Substitutions at the interface of a minibinder with a bacterial DUF3783 domain-containing protein

The starting design is a 78-residue minibinder that lays its second strand along a strand of the target, a bacterial DUF3783 domain-containing protein. All structures and effects on binding come from computational prediction, and none is measured.

Target sequence: MNDQGFQKVSQSENRLYGPRKILLCGYSQKNQLRFQTMLRDAGLSNIELLVADDTALHQTVGALFKQPVCRASQKEPAMPRAAIMGGITEKELHTILNTYCQTGLPGQVWATLTPTSENWQLGELLSELKKENEALRRQQPAKN

Starting binder sequence: MSSLKKVRIAKFRVYDEDGNPILEFLMVEKDDGSPFTEEEIEELKKSFLKIVERYRKRYGSKVKGELSPFDFEFKPKN

Here is the predicted structure of the unmutated complex.
């Protein structure tokens, strides 16, 4: 931004709704470790990573955010690839998105936890996010 | 160099009739660091309005959408 209207605005310090965690969907153990390494490299290793397994699709997103950390399986779960983020600042969100895109990890859907969507089953949320992402893209990068 | 070092980000929110977020998601598109043009933002608004209209049918006619272009490339050349 070549104008100095940038920042330090209070908006960059606002926290998203929910606990300070990221729920990874559609991640194998290998890719979960790569995401974790990306967070460490960005100085954000204190954000707790949760990984959705195959049983998660029928649980609410809020319930998943309250569960303890579990290990990803070696197999990639059959669900859309996504990251659902809670409790971080918007500045941290921007950092994560920029850093992630430099890792070579595949494209994915990005969303935040909200008071309404935390009550949806994960499968419902992921289906909506995929639909929205497809509707908004003019030129579709490969997702599958 | 570095066409992969910058991304374009747009944030989309859908609010219920009481002003609470129903859904918030981000579109991330790799780019050479160019900001969204006004034309690109208008096209995103048009596409997003269709999404908001779908949510109005499900959650009420006072549902609102918000699009925030979030693609400040803050020239982190420090």
């Amino acid at each position: 931004m070549n104008d100095q209207g940038f920042q330090k605005v209070s908006q960059s310090e606002n926290r998203l709704y929910g606990p300070r965690k990221i729920l990874l969907c559609g991640y194998s153990q290998k890719n979960q470790l790569r995401f974790q390494t990306m967070l460490r490299d960005a100085g954000l290793s204190n954000i707790e990573l949760l990984v959705a397994d195959d049983t998660a699709l029928h649980q609410t997103v809020g319930a998943l955010f309250k569960q303890p950390v579990c290990r990803a399986s070696q197999k990639e779960p059959a669900m859309p690839r996504a990251a659902i983020m809670g409790g971080i600042t918007e500045k941290e969100l921007h950092t994560i998105l920029n850093t992630y895109c430099q890792t070579g990890l595949p494209g994915q859907v990005w969303a935040t936890l909200t008071p309404t969507s935390e009550n949806w089953q994960l499968g419902e949320l992921l289906s909506e996010l995929k639909k929205e992402n497809e509707a908004l893209r003019r030129q579709q990068p490969a997702k599958n | 160099m570095s066409s992969l070092k910058k991304v374009r980000i747009a944030k989309f929110r859908v609010y219920d009739e009481d002003g609470n977020p129903i859904l918030e998601f981000l579109m991330v598109e790799k780019d050479d660091g160019s900001p969204f043009t006004e034309e690109e933002i208008e096209e995103l608004k048009k596409s997003f309005l269709k999404i908001v209209e779908r949510y109005r049918k499900r959650y009420g006619s006072k549902v609102k959408g918000e699009l925030s272009p979030f693609d400040f490339e803050f020239k982190p050349k420090n």

Binder Glu24 and Leu26 form backbone hydrogen bonds with target Thr112 and Trp110. The binder's first and third strands meet the helical target surface from Glu90 to Cys101, while its helix, Phe12 and Phe25 cover the surface from Glu128 to Leu136. Each variant is made from, and compared with, the best design so far, called the template.

Changing phenylalanine 12 to asparagine and arginine 58 to lysine in the binder is expected to lower affinity greatly. Phe12 rests against target Leu136 and Arg58 forms a salt bridge with target Glu128, but neither replacement keeps a stable contact, and the binder shifts. Either lost interaction could be responsible.

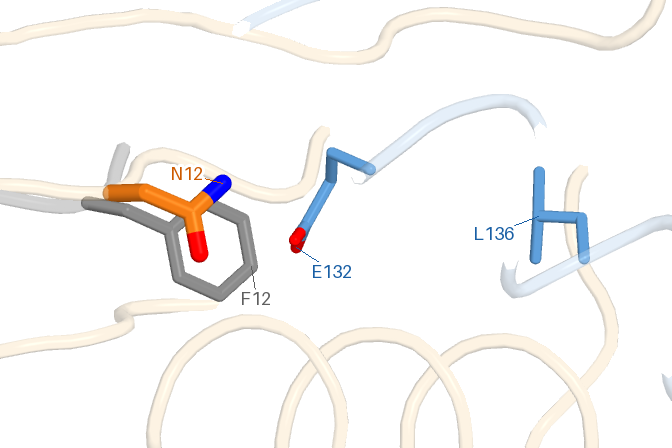
Phenylalanine 12 (gray) to asparagine (orange), with target Glu132 and Leu136 in blue. Throughout, dashed lines are the polar contacts of just the one model drawn; the description keeps to bonds found in a majority of the models.

Swap isoleucine 22 to proline and arginine 54 to glutamate, and the predicted binding ends up far weaker. The variant cannot be placed reliably on the target. In the template, Ile22 makes a backbone hydrogen bond to target Thr114, and Arg54 pairs with target Glu132. Proline may distort the strand, while glutamate would face a like charge.

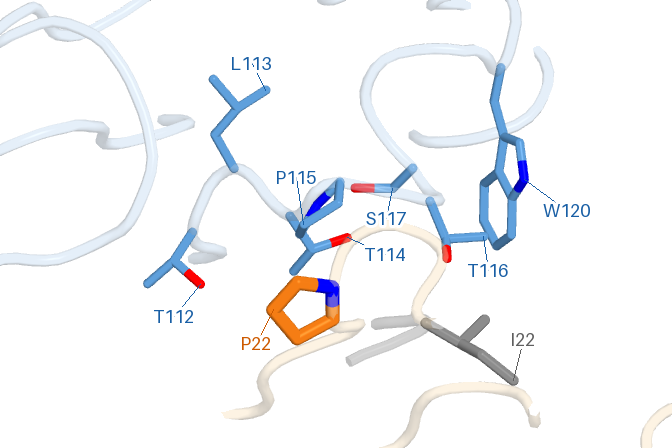
Isoleucine 22 to proline, overlaid on the template's pose, with target Thr112 through Ser117 and Trp120.

Engineered into the template, isoleucine 9 to leucine and glutamate 24 to aspartate loosen the modelled binding. Leu9 still meets target Leu97, and Asp24 keeps the bonds to target Thr112. The binder moves, however, and its Val7, Met27 and Val28 each lose a contact, suggesting that even conservative changes can disturb the fit of the sheet.

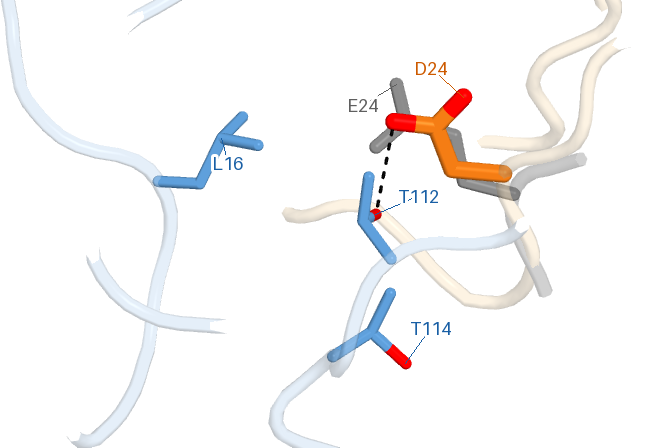
Glutamate 24 to aspartate, with target Leu16, Thr112 and Thr114.

With isoleucine 22 to lysine and arginine 58 to histidine, the predicted association deteriorates sharply. No dependable bound arrangement emerges. Plausible causes are a new charge where Ile22 lay against target Thr116 and Trp120, and removal of the arginine that paired with target Glu128.

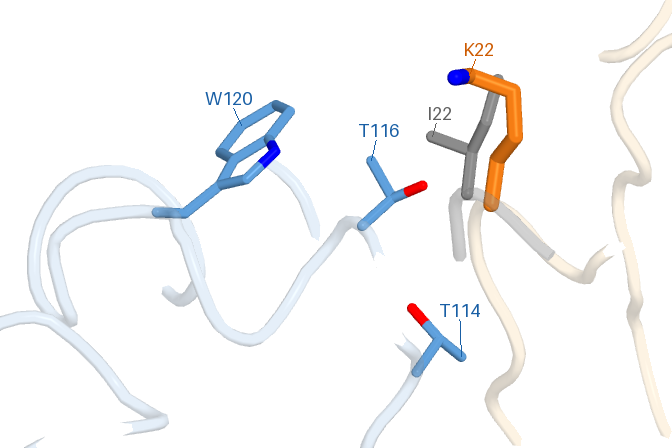
Isoleucine 22 to lysine, with target Thr114, Thr116 and Trp120.

Changing proline 21 to alanine and serine 47 to alanine is expected to raise affinity. Ala21 keeps proline's contacts with target Thr114 and Thr116. Ser47 only grazed target Ala135 and Leu136, whereas Ala47 sits against target Gln139, and the binder resettles with its Leu44 on target Leu136. Alanine's preference for helices may help at position 47, although the two effects cannot be separated. This variant becomes the template.

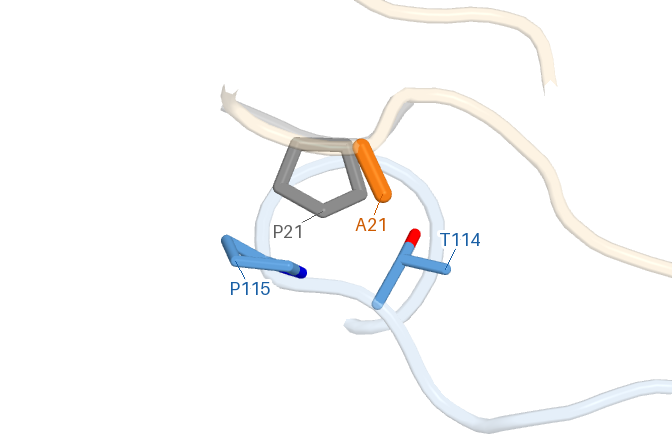
Proline 21 to alanine, with target Thr114 and Pro115.

Swap valine 28 to methionine and lysine 30 to methionine, and the design ends up a stronger predicted binder. Val28 touched only target Leu97, while Met28 also reaches target Cys101 and Trp110 and bonds through its backbone to target Arg137. Position 30 trades target Gln140 for Cys101, and the shifted binder brings its Phe72 onto target Leu97 and Cys101. Long, flexible nonpolar side chains appear to suit this hydrophobic patch. Both substitutions are carried forward.

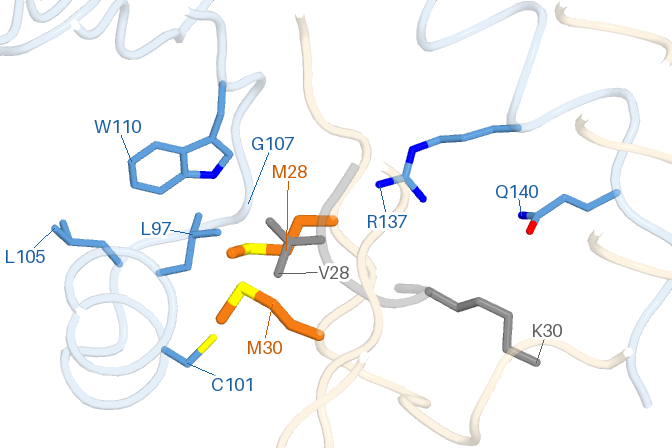
Valine 28 to methionine and lysine 30 to methionine, with target residues including Leu97, Cys101, Trp110 and Arg137.

Introduced into the template, methionine 28 to valine and glutamate 66 to isoleucine weaken the computed binding. Val28 retains target Leu97 and Trp110 but loses Cys101 and the backbone bond to Arg137. Binder position 66 has no lasting contact in either form, so the shorter side chain at 28 is the likelier cause.

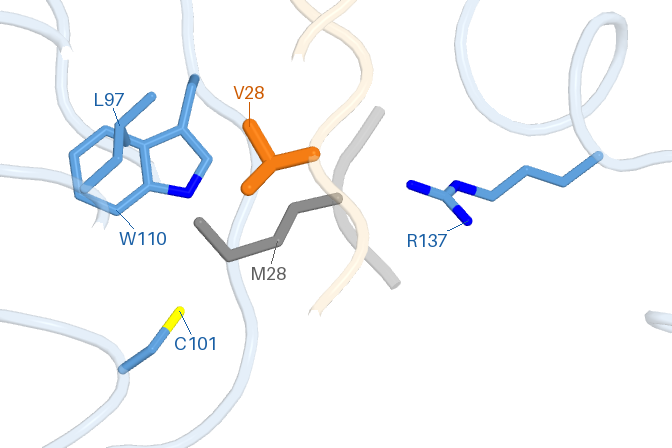
Methionine 28 to valine, with target Leu97, Cys101, Trp110 and Arg137.

With isoleucine 22 to aspartate and tyrosine 55 to aspartate, the modelled association becomes far poorer, and the binder's placement is uncertain. Tyr55 had leaned on target Trp120 and hydrogen-bonded to target Glu128. The aspartates remove nonpolar surface at both positions, and Asp55 may also be repelled by that glutamate.

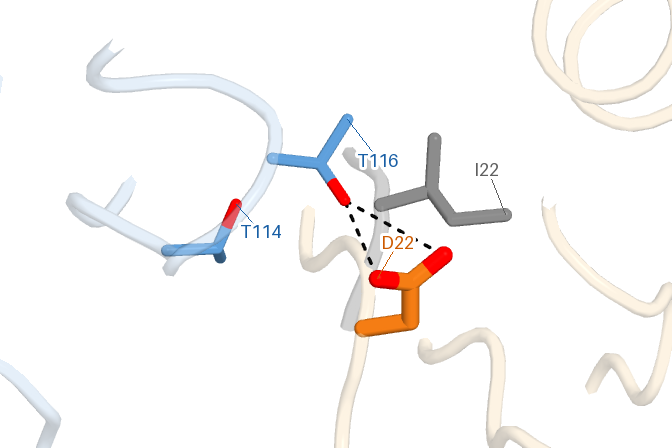
Isoleucine 22 to aspartate, with target Thr114 and Thr116.

Changing arginine 8 to threonine and phenylalanine 12 to methionine is expected to reduce affinity greatly. Thr8 loses arginine's hydrogen bond to target Gln140, and binder contacts with nearby Arg137, Gln139 and Pro141 of the target also lapse. Met12 still touches target Leu136, though perhaps less effectively than a rigid ring.

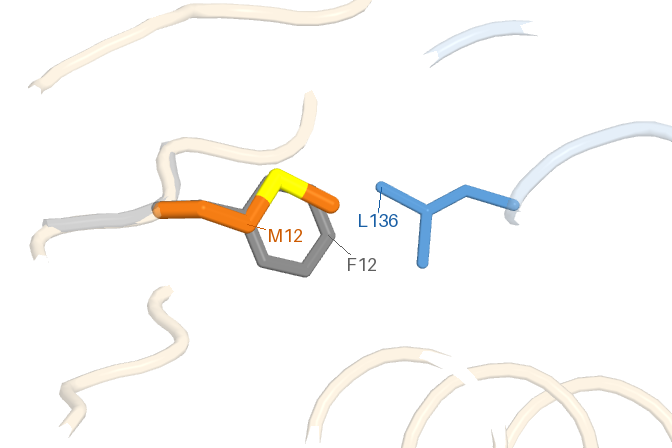
Phenylalanine 12 to methionine, with target Leu136.

Swap alanine 21 to tryptophan and aspartate 32 to tyrosine, and the variant is predicted to bind much like the template. Trp21 adds contact with target Leu16 and backbone bonding to target Thr116, while Tyr32 gives up a salt bridge to target Lys143. Gain and loss may cancel, and the template is retained.

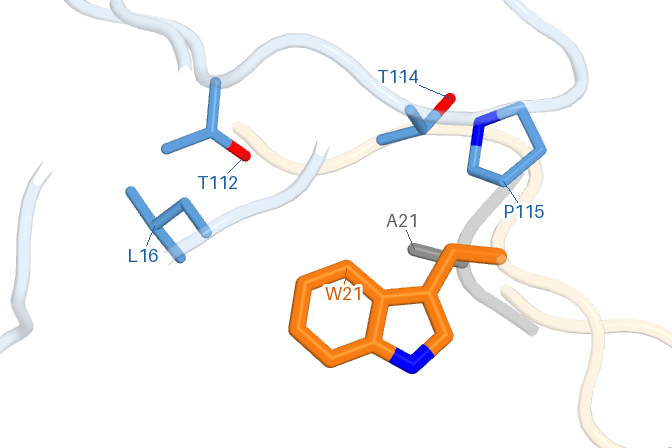
Alanine 21 to tryptophan, with target Leu16, Thr112, Thr114 and Pro115.

Built into the template, phenylalanine 12 to tryptophan and leucine 44 to histidine loosen predicted binding severely. Both new residues still meet target Leu136, but the binder shifts and its Met28 loses target Cys101 and Arg137. A bulkier ring or a more polar neighbor may fit poorly around the target leucine.

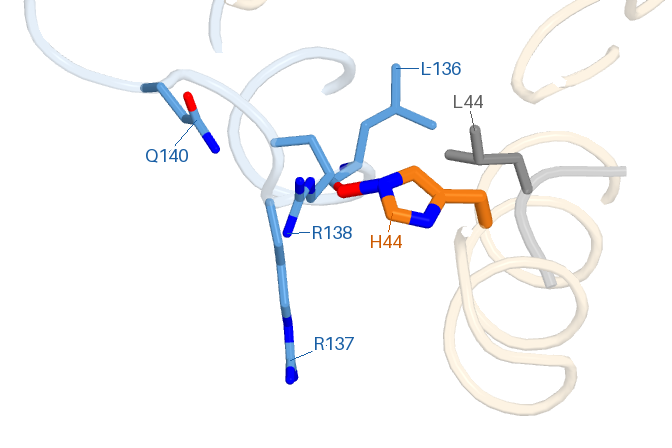
Leucine 44 to histidine, with target Leu136, Arg137, Arg138 and Gln140.

With lysine 11 to glutamate and alanine 21 to glycine, the computed association deteriorates. The charge reversal removes the salt bridge to target Glu90. Gly21 gains backbone hydrogen bonds to target Thr114 and Thr116 but has no side chain to rest on Thr114. The added bonds apparently do not offset the losses.

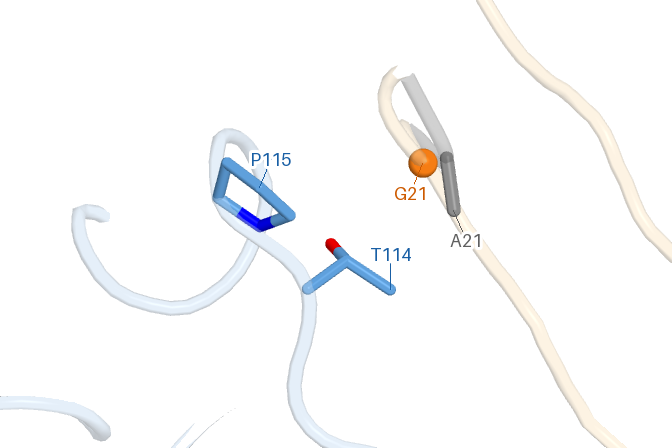
Alanine 21 to glycine, with target Thr114 and Pro115.

Changing phenylalanine 25 to valine and alanine 47 to threonine is expected to leave affinity roughly intact. Phe25 spans target Ala111, Leu129, Glu132 and Leu136, of which Val25 keeps only Leu129. Neighbors may compensate, since Thr47 moves from target Gln139 to Ala135 and Leu136, and binder Phe12 and Met27 reach target Glu132. Neither substitution is adopted.

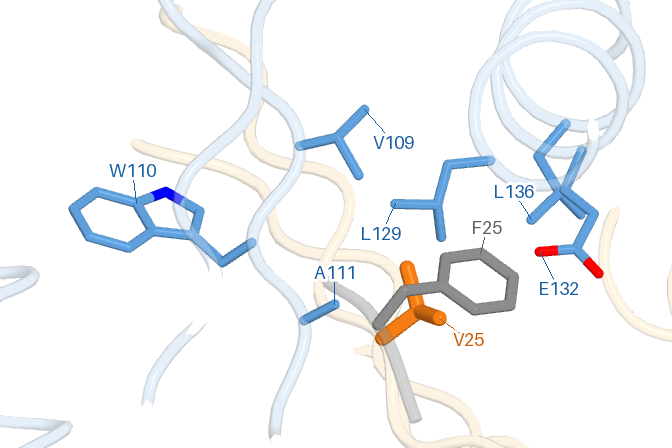
Phenylalanine 25 to valine, with target residues including Ala111, Leu129, Glu132 and Leu136.

Swap leucine 44 to valine and glutamate 73 to arginine, and the design ends up a weaker predicted binder. The shorter Val44 scarcely reaches target Leu136, and the pose changes. Position 73 only brushes target Asn98 before and after, which points to lost packing at 44 as the more probable cause.

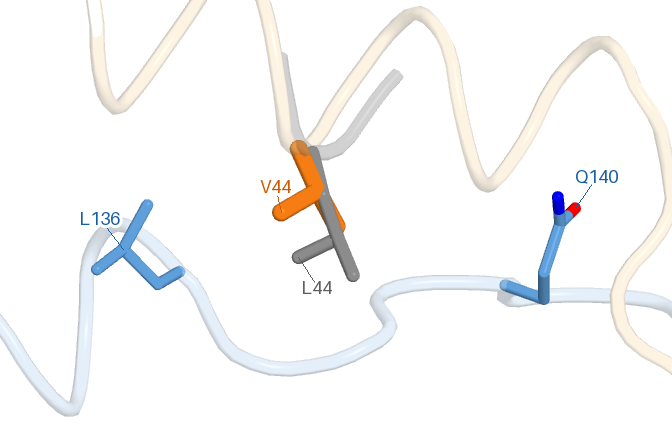
Leucine 44 to valine, with target Leu136 and Gln140.

Engineered into the template, isoleucine 22 to leucine and tyrosine 59 to arginine greatly weaken the modelled binding. Leu22 preserves the contacts with target Thr114 and Thr116. Tyr59 lay against target Thr116 and hydrogen-bonded to target Trp120, whereas Arg59 only skims the threonine. That is the more visible loss, though isoleucine's greater preference for strands may also matter.

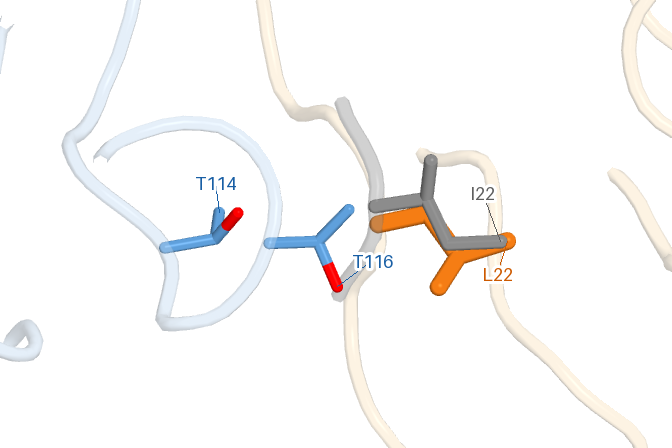
Isoleucine 22 to leucine, with target Thr114 and Thr116.

With glutamate 24 to asparagine and glutamate 73 to methionine, the predicted association deteriorates steeply. Asn24 keeps the hydrogen bonds to target Thr112 but no longer fits closely against it, and Met73 loses a marginal contact with target Asn98. Binder Met28 also changes partners. These modest differences do not readily explain so large a decline.

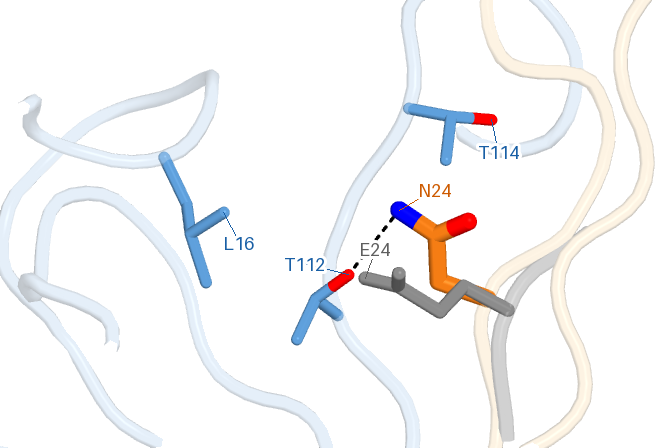
Glutamate 24 to asparagine, with target Leu16, Thr112 and Thr114.

Changing aspartate 31 to glutamate and phenylalanine 74 to tyrosine is expected to raise affinity. Position 31 makes no persistent contact in either form, and Tyr74 lies against target Cys101 and Gln102 as phenylalanine did, so local contacts leave the gain unexplained. Elsewhere, binder Glu29 gains target Arg137, and binder Met28 exchanges target Leu97 and Cys101 for Tyr100 and Gly107. Both substitutions are kept.

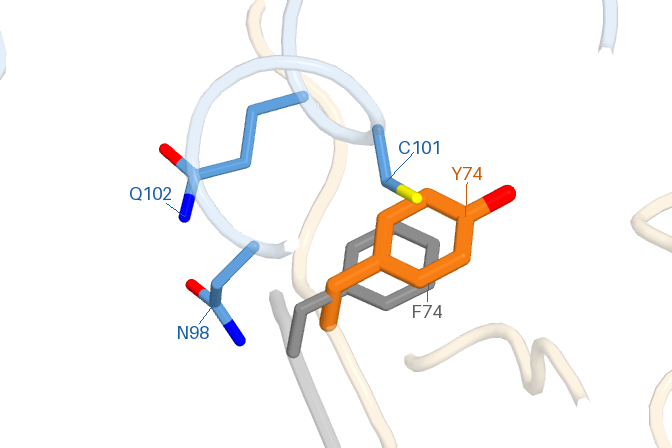
Phenylalanine 74 to tyrosine, with target Asn98, Cys101 and Gln102.

This last variant is the best overall, with a confidently modelled interface and far better predicted binding than the starting design. It carries the new residues Ala21, Met28, Met30, Glu31, Ala47 and Tyr74.

Final binder sequence: MSSLKKVRIAKFRVYDEDGNAILEFLMMEMEDGSPFTEEEIEELKKAFLKIVERYRKRYGSKVKGELSPFDFEYKPKN

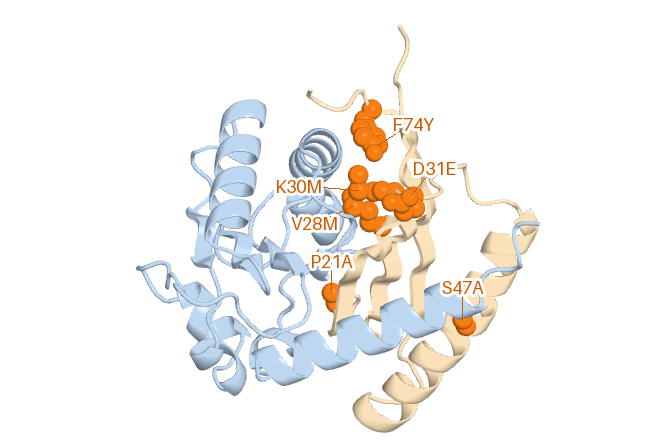
The final complex, with the target in pale blue, the binder in pale orange and side chains that differ from the start as orange spheres.

The predictions favor a binder whose strand bonds to target Trp110, Thr112 and Thr114 through positions 26, 24 and 22, with nonpolar side chains covering the helices on either side. Around target Leu97 to Gln102 and Trp110, they favor methionines at binder positions 28 and 30, alongside aromatic rings at 70, 72 and 74. Around target Leu136, they favor binder Phe12 and Leu44, with a small residue at 47. Binder Tyr55 and Tyr59 cover target Trp120 and Thr116, and complementary charges line the edges, with binder Lys11 facing target Glu90 and binder Arg54 facing target Glu128 and Glu132. Binder positions 21 and 25 tolerate a change in size in the pairs examined.

Because the substitutions come in pairs, the cautions for single positions are inferences. The predictions disfavor replacing binder Ile22 or Phe12, shortening the side chains at 24, 28 or 44, exchanging the helix tyrosines for charged residues, and placing acidic residues opposite the target's glutamates. Retaining a contact is not enough in itself, since several variants that preserve their local contacts are still predicted to bind less well.